Client: The target is a thioredoxin domain-containing protein from Burkholderiales, possibly just one domain of it. The binder is a nanobody that sits against a strand and the neighboring helices and loops.

Target sequence: MLSLCAPLAAALEIVPFSAEALAQAQRADAPIALHFHSKSCGTCRLQAKAFEAMRADTGLALTLLVVDFDEDRETSRAFRVMAPGALIVLRGSVERARLLGVVEPERLRAALRSAL

Starting nanobody: QVQLQESGGGLVMTGGSLRLSCAVSGRNSDRLSMAWFRQAPGKEREFVSGMNRSGSRTYSADSVKDRFTISRDKTKNTVYLQMNSLKPEDTAVYYCAASFLPPFLVSVTEKGYAYWGQGTQVTVSS

The predicted pose of the binder on its target:
Amino acid sequence: MLSLCAPLAAALEIVPFSAEALAQAQRADAPIALHFHSKSCGTCRLQAKAFEAMRADTGLALTLLVVDFDEDRETSRAFRVMAPGALIVLRGSVERARLLGVVEPERLRAALRSAL
Amino acid sequence: QVQLQESGGGLVMTGGSLRLSCAVSGRNSDRLSMAWFRQAPGKEREFVSGMNRSGSRTYSADSVKDRFTISRDKTKNTVYLQMNSLKPEDTAVYYCAASFLPPFLVSVTEKGYAYWGQGTQVTVSS
Repeated sequence: MLSLCAPLAAALEIVPFSAEALAQAQRADAPIALHFHSKSCGTCRLQAKAFEAMRADTGLALTLLVVDFDEDRETSRAFRVMAPGALIVLRGSVERARLLGVVEPERLRAALRSAL
Repeated sequence: QVQLQESGGGLVMTGGSLRLSCAVSGRNSDRLSMAWFRQAPGKEREFVSGMNRSGSRTYSADSVKDRFTISRDKTKNTVYLQMNSLKPEDTAVYYCAASFLPPFLVSVTEKGYAYWGQGTQVTVSS
């Protein structure tokens, strides 16, 4: 029996940051992104809403790691993120994009695609 | 405070070679991730080549990856860009850039770099 359906490309997966997830993406030369989020940040809420809507985009196959800007100062310092609302997009060990305070969904999507 | 100074630019014929230098000074300057960018007249500044802080990983833009090589001499605290098989399209002001990034990371975006030199002109004639 022949399979008539290829597996769909993975969609955007949004999960909490972990050093292990980042290291795994680095080893696999995989696309991954970091969203630096604070609960008190209105920009962050707009960005998170845009990312959630992007889960429907089957061509946007990467993992978005949500960094708690309020509790994870070490990760923010390591990536030189001085304020919440930053999006950093990586392919393995190469930083492809860095957006600061951008809320427009099309600009956020374009940044995520730069890692694919 | 980190300081960067480029040198070695000039006029060269198509097909020629040139080596740019970036003298690096300042506190903890041996722990910097380094890159070269360039800007042609009327264009946005673009990534050319970069290296992580140990120099163990390098990454170059597709347009130059078989012609340009980034390297570092730790004893002179100097970063180089060896440019071979030069083309008129390579004409630009070349900038050295640096930042304290995670040890493994090379950034291709201007916003990844905190420190910049003043630039050196490279002109490739037909």

How do they meet?

Consultant: All structures and effects here are computed predictions about the interface, not measurements. Numbering runs sequentially along each chain, without an antibody scheme. The binder's CDR3 lies along the target's Ser93 to Arg98, with backbone hydrogen bonds from Val106 and Val108. It also reaches the target's Gln26, Ala78, Phe79 and Arg80, while CDR2 meets Ser93 and Val94. Each candidate is compared with the baseline, the best design so far.

Client: What does S99T+S107D do to the binder?

Consultant: Ser99 hydrogen-bonds to the target's Arg80, and Ser107 to its Glu95. The candidate comes out behind in the prediction. It has no reliable binding pose, so its contacts are unknown. Aspartate beside Glu95 may be repelled, though the threonine could also contribute.

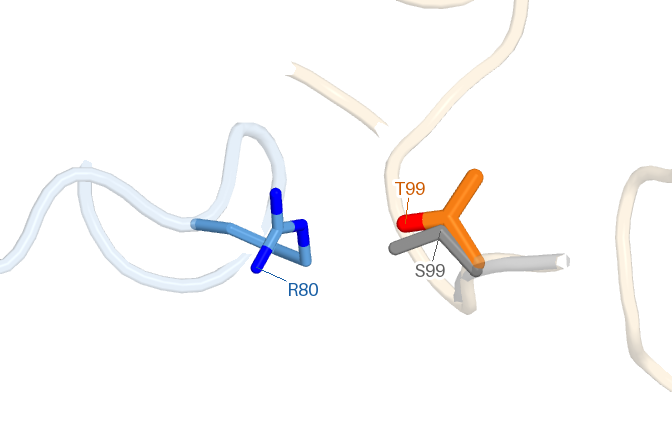
S99T beside Arg80, with the variant laid onto the earlier design's pose; in close-ups, old side chains are gray, new ones orange and target residues blue. These views use one predicted model apiece and draw its polar contacts as dashes; only those that persist from model to model count as bonds in the text.

Client: How about V108I+G112A?

Consultant: Val108 bonds to the backbone of the target's Glu95 and rests against Arg96, while Gly112 only grazes Arg80, Glu95 and Arg98. This is a far better predicted binder and becomes the baseline. Both new residues keep the same partners, and the binder's Leu105 loses touch with Ser93. Isoleucine may cover the nonpolar stem of Arg96 more fully, and alanine may stiffen the loop, but neither is tested alone.

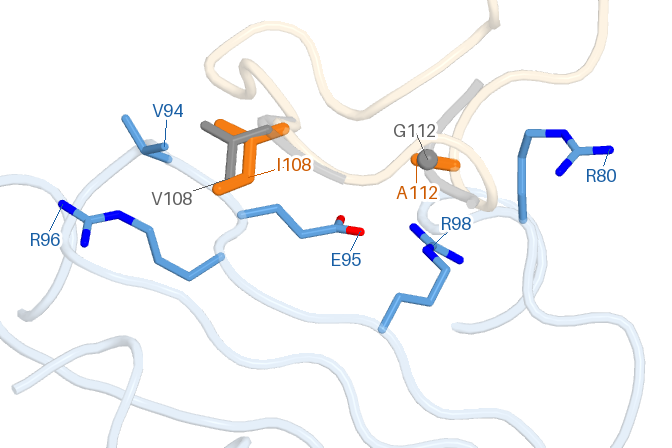
V108I+G112A with the target's Arg80, Glu95, Arg96 and Arg98.

Client: And K111E?

Consultant: In this baseline, Lys111 has only glancing contact with the target's Arg80, Arg98 and Leu100. The swap is expected to enhance affinity and is carried forward. Glu111 settles against Arg98, probably because a negative side chain suits the nearby arginines better than a positive one.

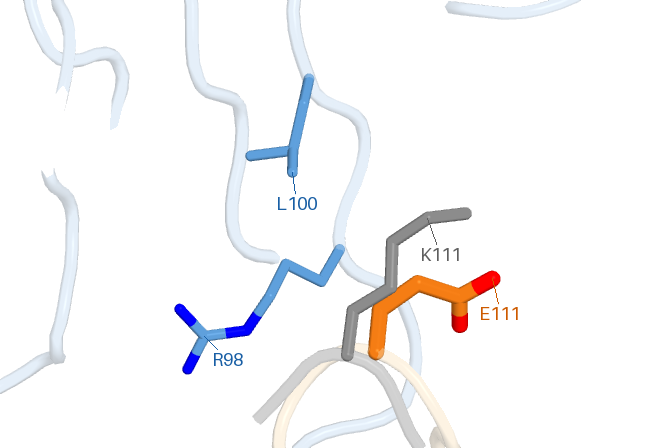
K111E with the target's Arg98 and Leu100.

Client: What happens with S99R+I108V?

Consultant: Ser99 now just brushes the target's Arg80, and Ile108 holds the Glu95 backbone and leans on Arg96. The pair is predicted to destabilize the complex greatly. Arg99 and the binder's Phe100 both gain hydrogen bonds to Arg80, and Val108 keeps isoleucine's partners, but Leu105 loses Val94. Added hydrogen bonds need not help: placing two arginines together, or shrinking residue 108, may cost more.

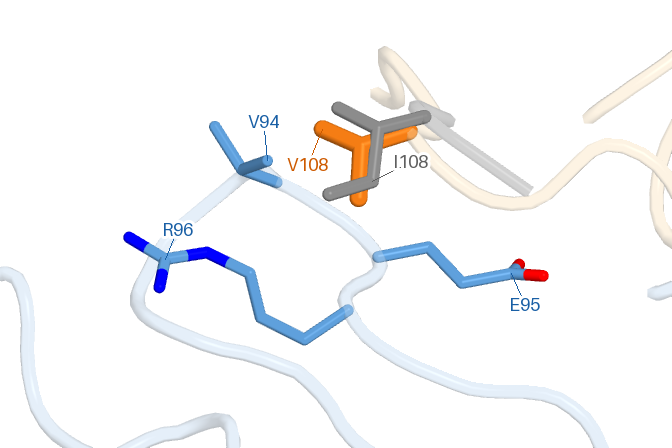
I108V with the target's Val94, Glu95 and Arg96.

Client: What about I108K+T109V?

Consultant: Ile108 sits on the target's Glu95 and Arg96, and Thr109 skims the stretch from Glu95 to Arg98. The combination is computed to be strongly unfavorable, with no dependable pose. Lysine would put a positive charge beside Arg96, a plausible cause, although this pair cannot separate the swaps.

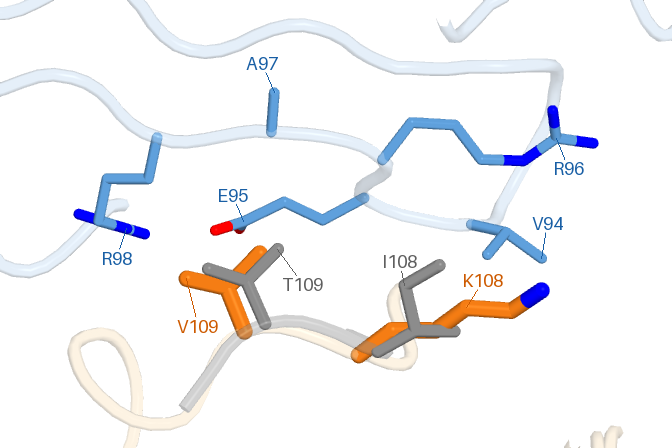
I108K+T109V along the target's Val94 to Arg98.

Client: How does L105R fare?

Consultant: Leu105 nestles against the target's Phe79, Val94 and Glu95. Arginine there is expected to reduce affinity sharply, and the binder's placement becomes uncertain. Despite the nearby glutamate, this spot is largely hydrophobic and probably accommodates a long, charged side chain poorly.

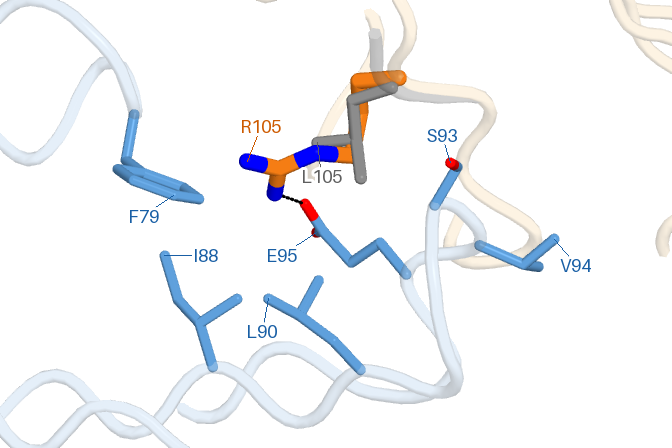
L105R with the target's Phe79, Leu90, Val94 and Glu95.

Client: And F100E+F104S?

Consultant: The binder's Phe100 lightly touches the target's Ala78 and Arg80, while Phe104 lies against Gln26 and Ser93. This candidate is a poorer predicted binder. Glu100 stays peripheral, and Ser104 hardly reaches the ring's former partners. Leu105 shifts from Val94 to Ser93, and the binder's Arg57 rests less closely on Ser93. Losing the aromatic surface is a likely cost, though the glutamate may share responsibility.

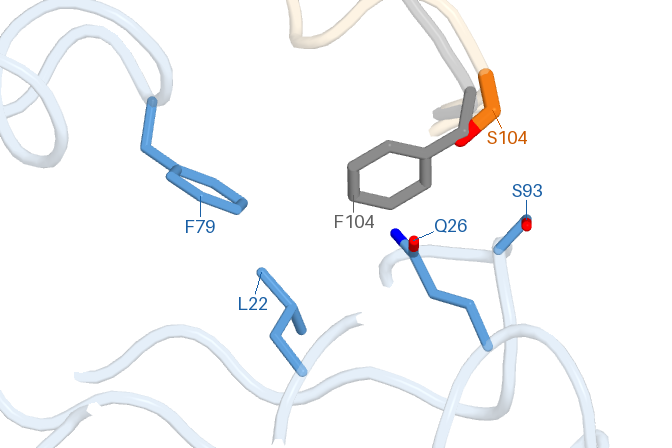
F104S with the target's Leu22, Gln26, Phe79 and Ser93.

Client: What comes of R57T+L105H?

Consultant: Arg57, in CDR2, hydrogen-bonds to the target's Ser93, and Leu105 contacts Phe79, Val94 and Glu95. The candidate falls far behind in the prediction. Thr57 makes no lasting contact. His105 meets Phe79 and Leu90 and hydrogen-bonds to Glu95, but the binder's Phe104 comes away from Gln26 and Ser93. The new bond apparently cannot offset the missing arginine, a more polar residue 105, or both.

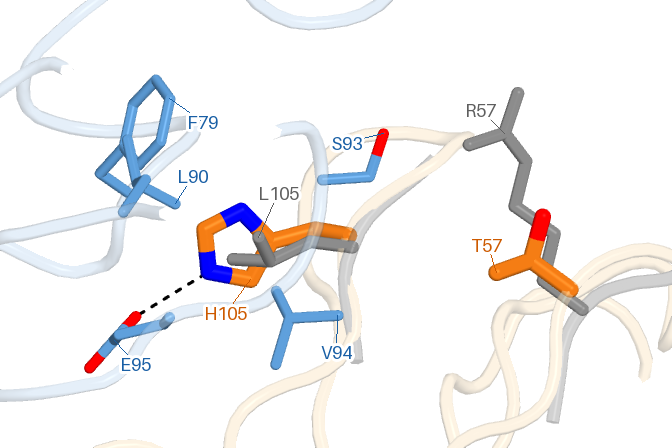
R57T+L105H with the target's Phe79, Leu90, Ser93, Val94 and Glu95.

Client: How about F104W+T109V?

Consultant: Phe104 touches the target's Gln26 and Ser93, and Thr109 is only loosely against the strand. Together the swaps are predicted to stabilize the complex, giving a new baseline. Trp104 additionally reaches Leu22 and Phe79, and Val109 lies snugly on Glu95, Arg96 and Ala97. The binder loses Ser107's hydrogen bond to Glu95 and Glu111's contact with Arg98. Broader nonpolar packing from either swap, or both, probably outweighs those losses.

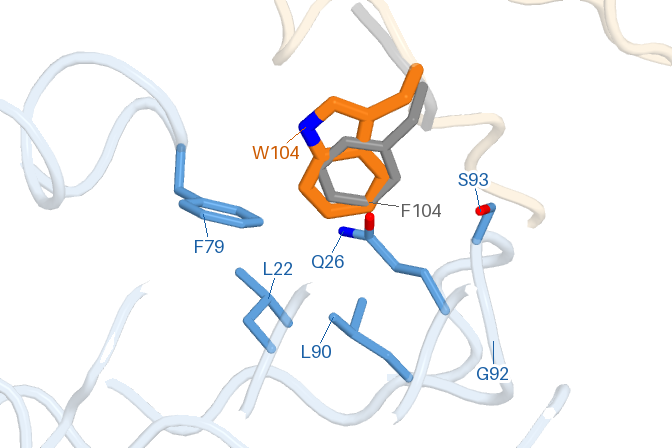
F104W with the target's Leu22, Gln26, Phe79 and Ser93.

Client: What does W104F+A112G do?

Consultant: Trp104 spans the target's Leu22, Gln26, Phe79 and Ser93, while Ala112 grazes Arg80, Glu95 and Arg98. The result is about level in the prediction, so the baseline stays. Phe104 gives up Leu22 and Phe79, and Gly112 remains marginal, but the binder regains contacts from Leu105 to Ser93, Ser107 to Glu95 and Glu111 to Arg98. These may compensate, and neither tryptophan nor alanine appears essential.

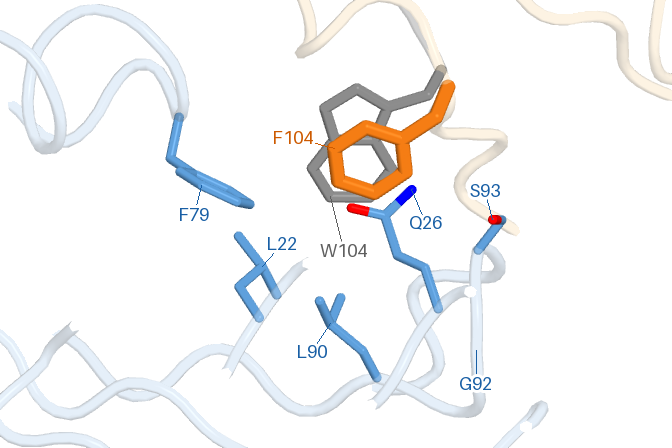
W104F with the target's Leu22, Gln26, Phe79 and Ser93.

Client: And A112Y+A114I?

Consultant: Both alanines are on the fringe of the target's Arg80, with Ala112 also near Glu95 and Arg98. This is a much poorer predicted binder, lacking a trustworthy pose. The larger side chains may crowd the interface or distort CDR3, so light contact need not mean spare room.

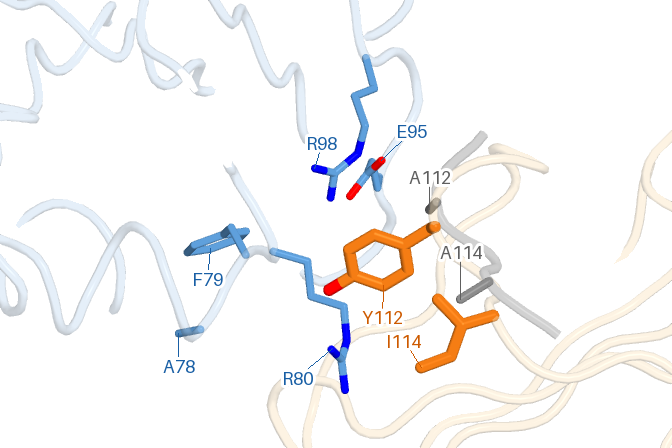
A112Y+A114I with the target's Arg80, Glu95 and Arg98.

Client: What about W104F+I108P?

Consultant: Trp104 covers the target's patch around Leu22 and Phe79, and Ile108 has its backbone bond to Glu95 and contact with Arg96. The pair is computed to be highly unfavorable. Phe104 loses Phe79, and Pro108 touches Glu95 but loses both the bond and Arg96, although Ser107 regains its hydrogen bond. Proline has no backbone NH to donate, making it the likelier cause, especially as phenylalanine was tolerated in the W104F+A112G candidate.

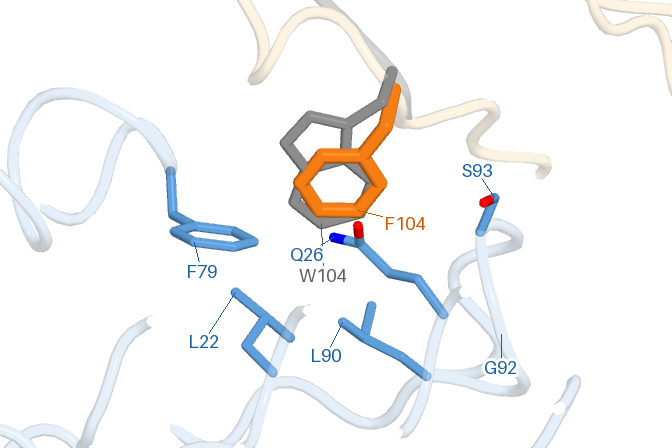
W104F beside the target's Leu22, Gln26 and Phe79.

Client: How does L105I+I108V turn out?

Consultant: Leu105 fits against the target's Phe79, Val94 and Glu95, and Ile108 against Glu95 and Arg96. These conservative swaps are expected to reduce affinity substantially. Ile105 contacts only Ser93, and the binder's Trp104 loses Phe79 and Ser93. Val108 keeps its partners, and Ser107 again bonds to Glu95. Branching close to the backbone may spoil the fit at 105, though the smaller valine could matter too.

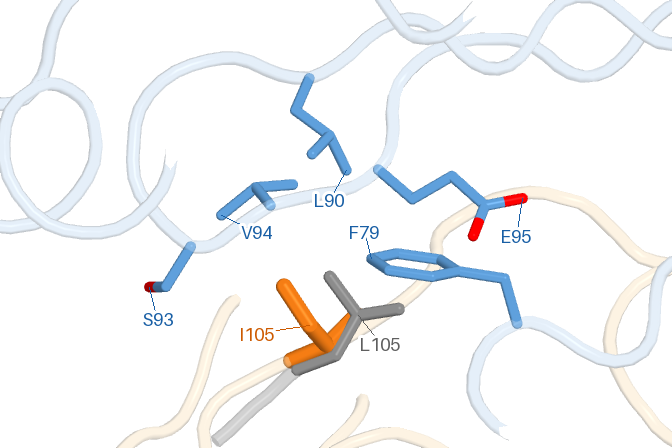
L105I with the target's Phe79, Ser93, Val94 and Glu95.

Client: And S56D?

Consultant: Ser56, in CDR2, has no persistent contact with the target. The swap is computed to be roughly neutral and is not kept. Asp56 makes no lasting contact either, so its charge is presumably too distant to matter.

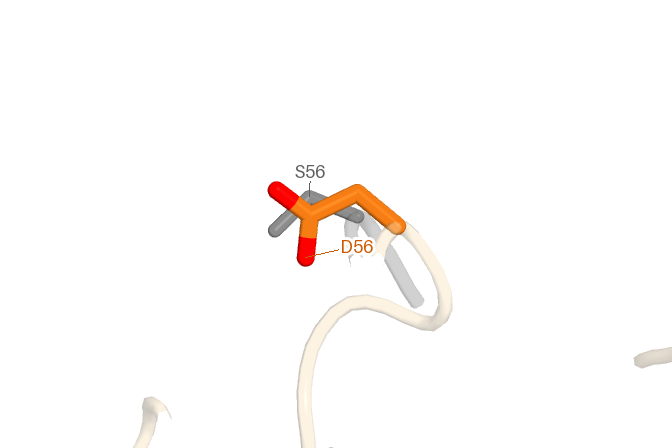
S56D, with no target residue close enough to be drawn.

Client: What happens with L101Y+P102F?

Consultant: Leu101 leans on the target's Arg80, and Pro102 on Ala78 and Phe79. The candidate comes out far behind in the prediction, with no well-defined pose. Two aromatic rings may be too bulky here, and removing proline may loosen the loop's shape.

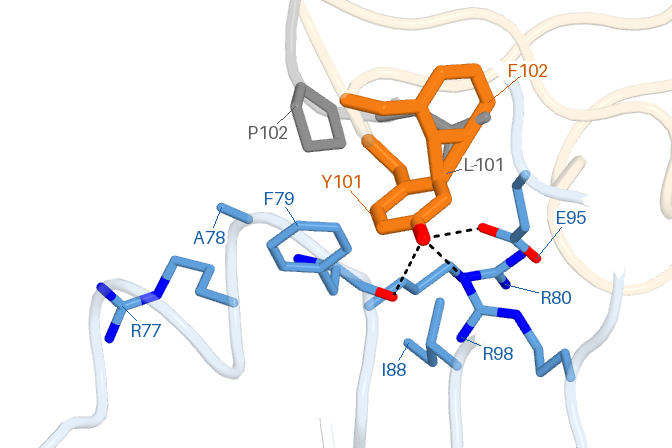
L101Y+P102F with the target's Ala78, Phe79 and Arg80.

Client: Which design is best overall?

Consultant: The one carrying F104W+V108I+T109V+K111E+G112A. It is a far better predicted binder than the start, and its interface is modelled with confidence.

Final nanobody: QVQLQESGGGLVMTGGSLRLSCAVSGRNSDRLSMAWFRQAPGKEREFVSGMNRSGSRTYSADSVKDRFTISRDKTKNTVYLQMNSLKPEDTAVYYCAASFLPPWLVSIVEEAYAYWGQGTQVTVSS

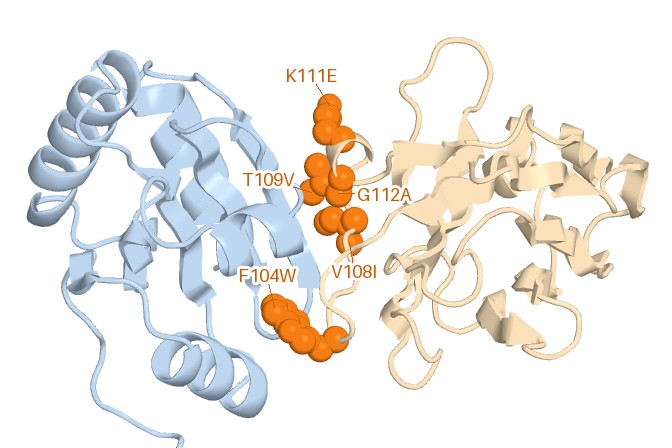
The whole final complex, with the target pale blue, the binder pale orange and side chains that differ from the start as orange spheres.

Client: So what does this target want from a binder?

Consultant: The predictions favor a CDR3 paired with the target's strand, through backbone bonds from Val106 to Ser93 and Glu95, and from residue 108 to Glu95. Around that they favor nonpolar packing: isoleucine at 108 against Arg96, valine at 109 along the strand, leucine at 105 against Phe79 and Val94, and an aromatic ring at 104 toward Gln26. Glutamate is preferred to lysine at 111, near the target's arginines. The best design also retains Arg57 at Ser93, Tyr59 at Val94, Ser99 and Leu101 at Arg80, Pro102 at Ala78 and Phe79, and Ser107 at Glu95.

The predictions argue most directly against arginine at 105. With less certainty, since these swaps come in pairs, they disfavor histidine or isoleucine there, proline or lysine at 108, arginine at 99, aspartate at 107, serine at 104, and added bulk at 101, 102, 112 and 114.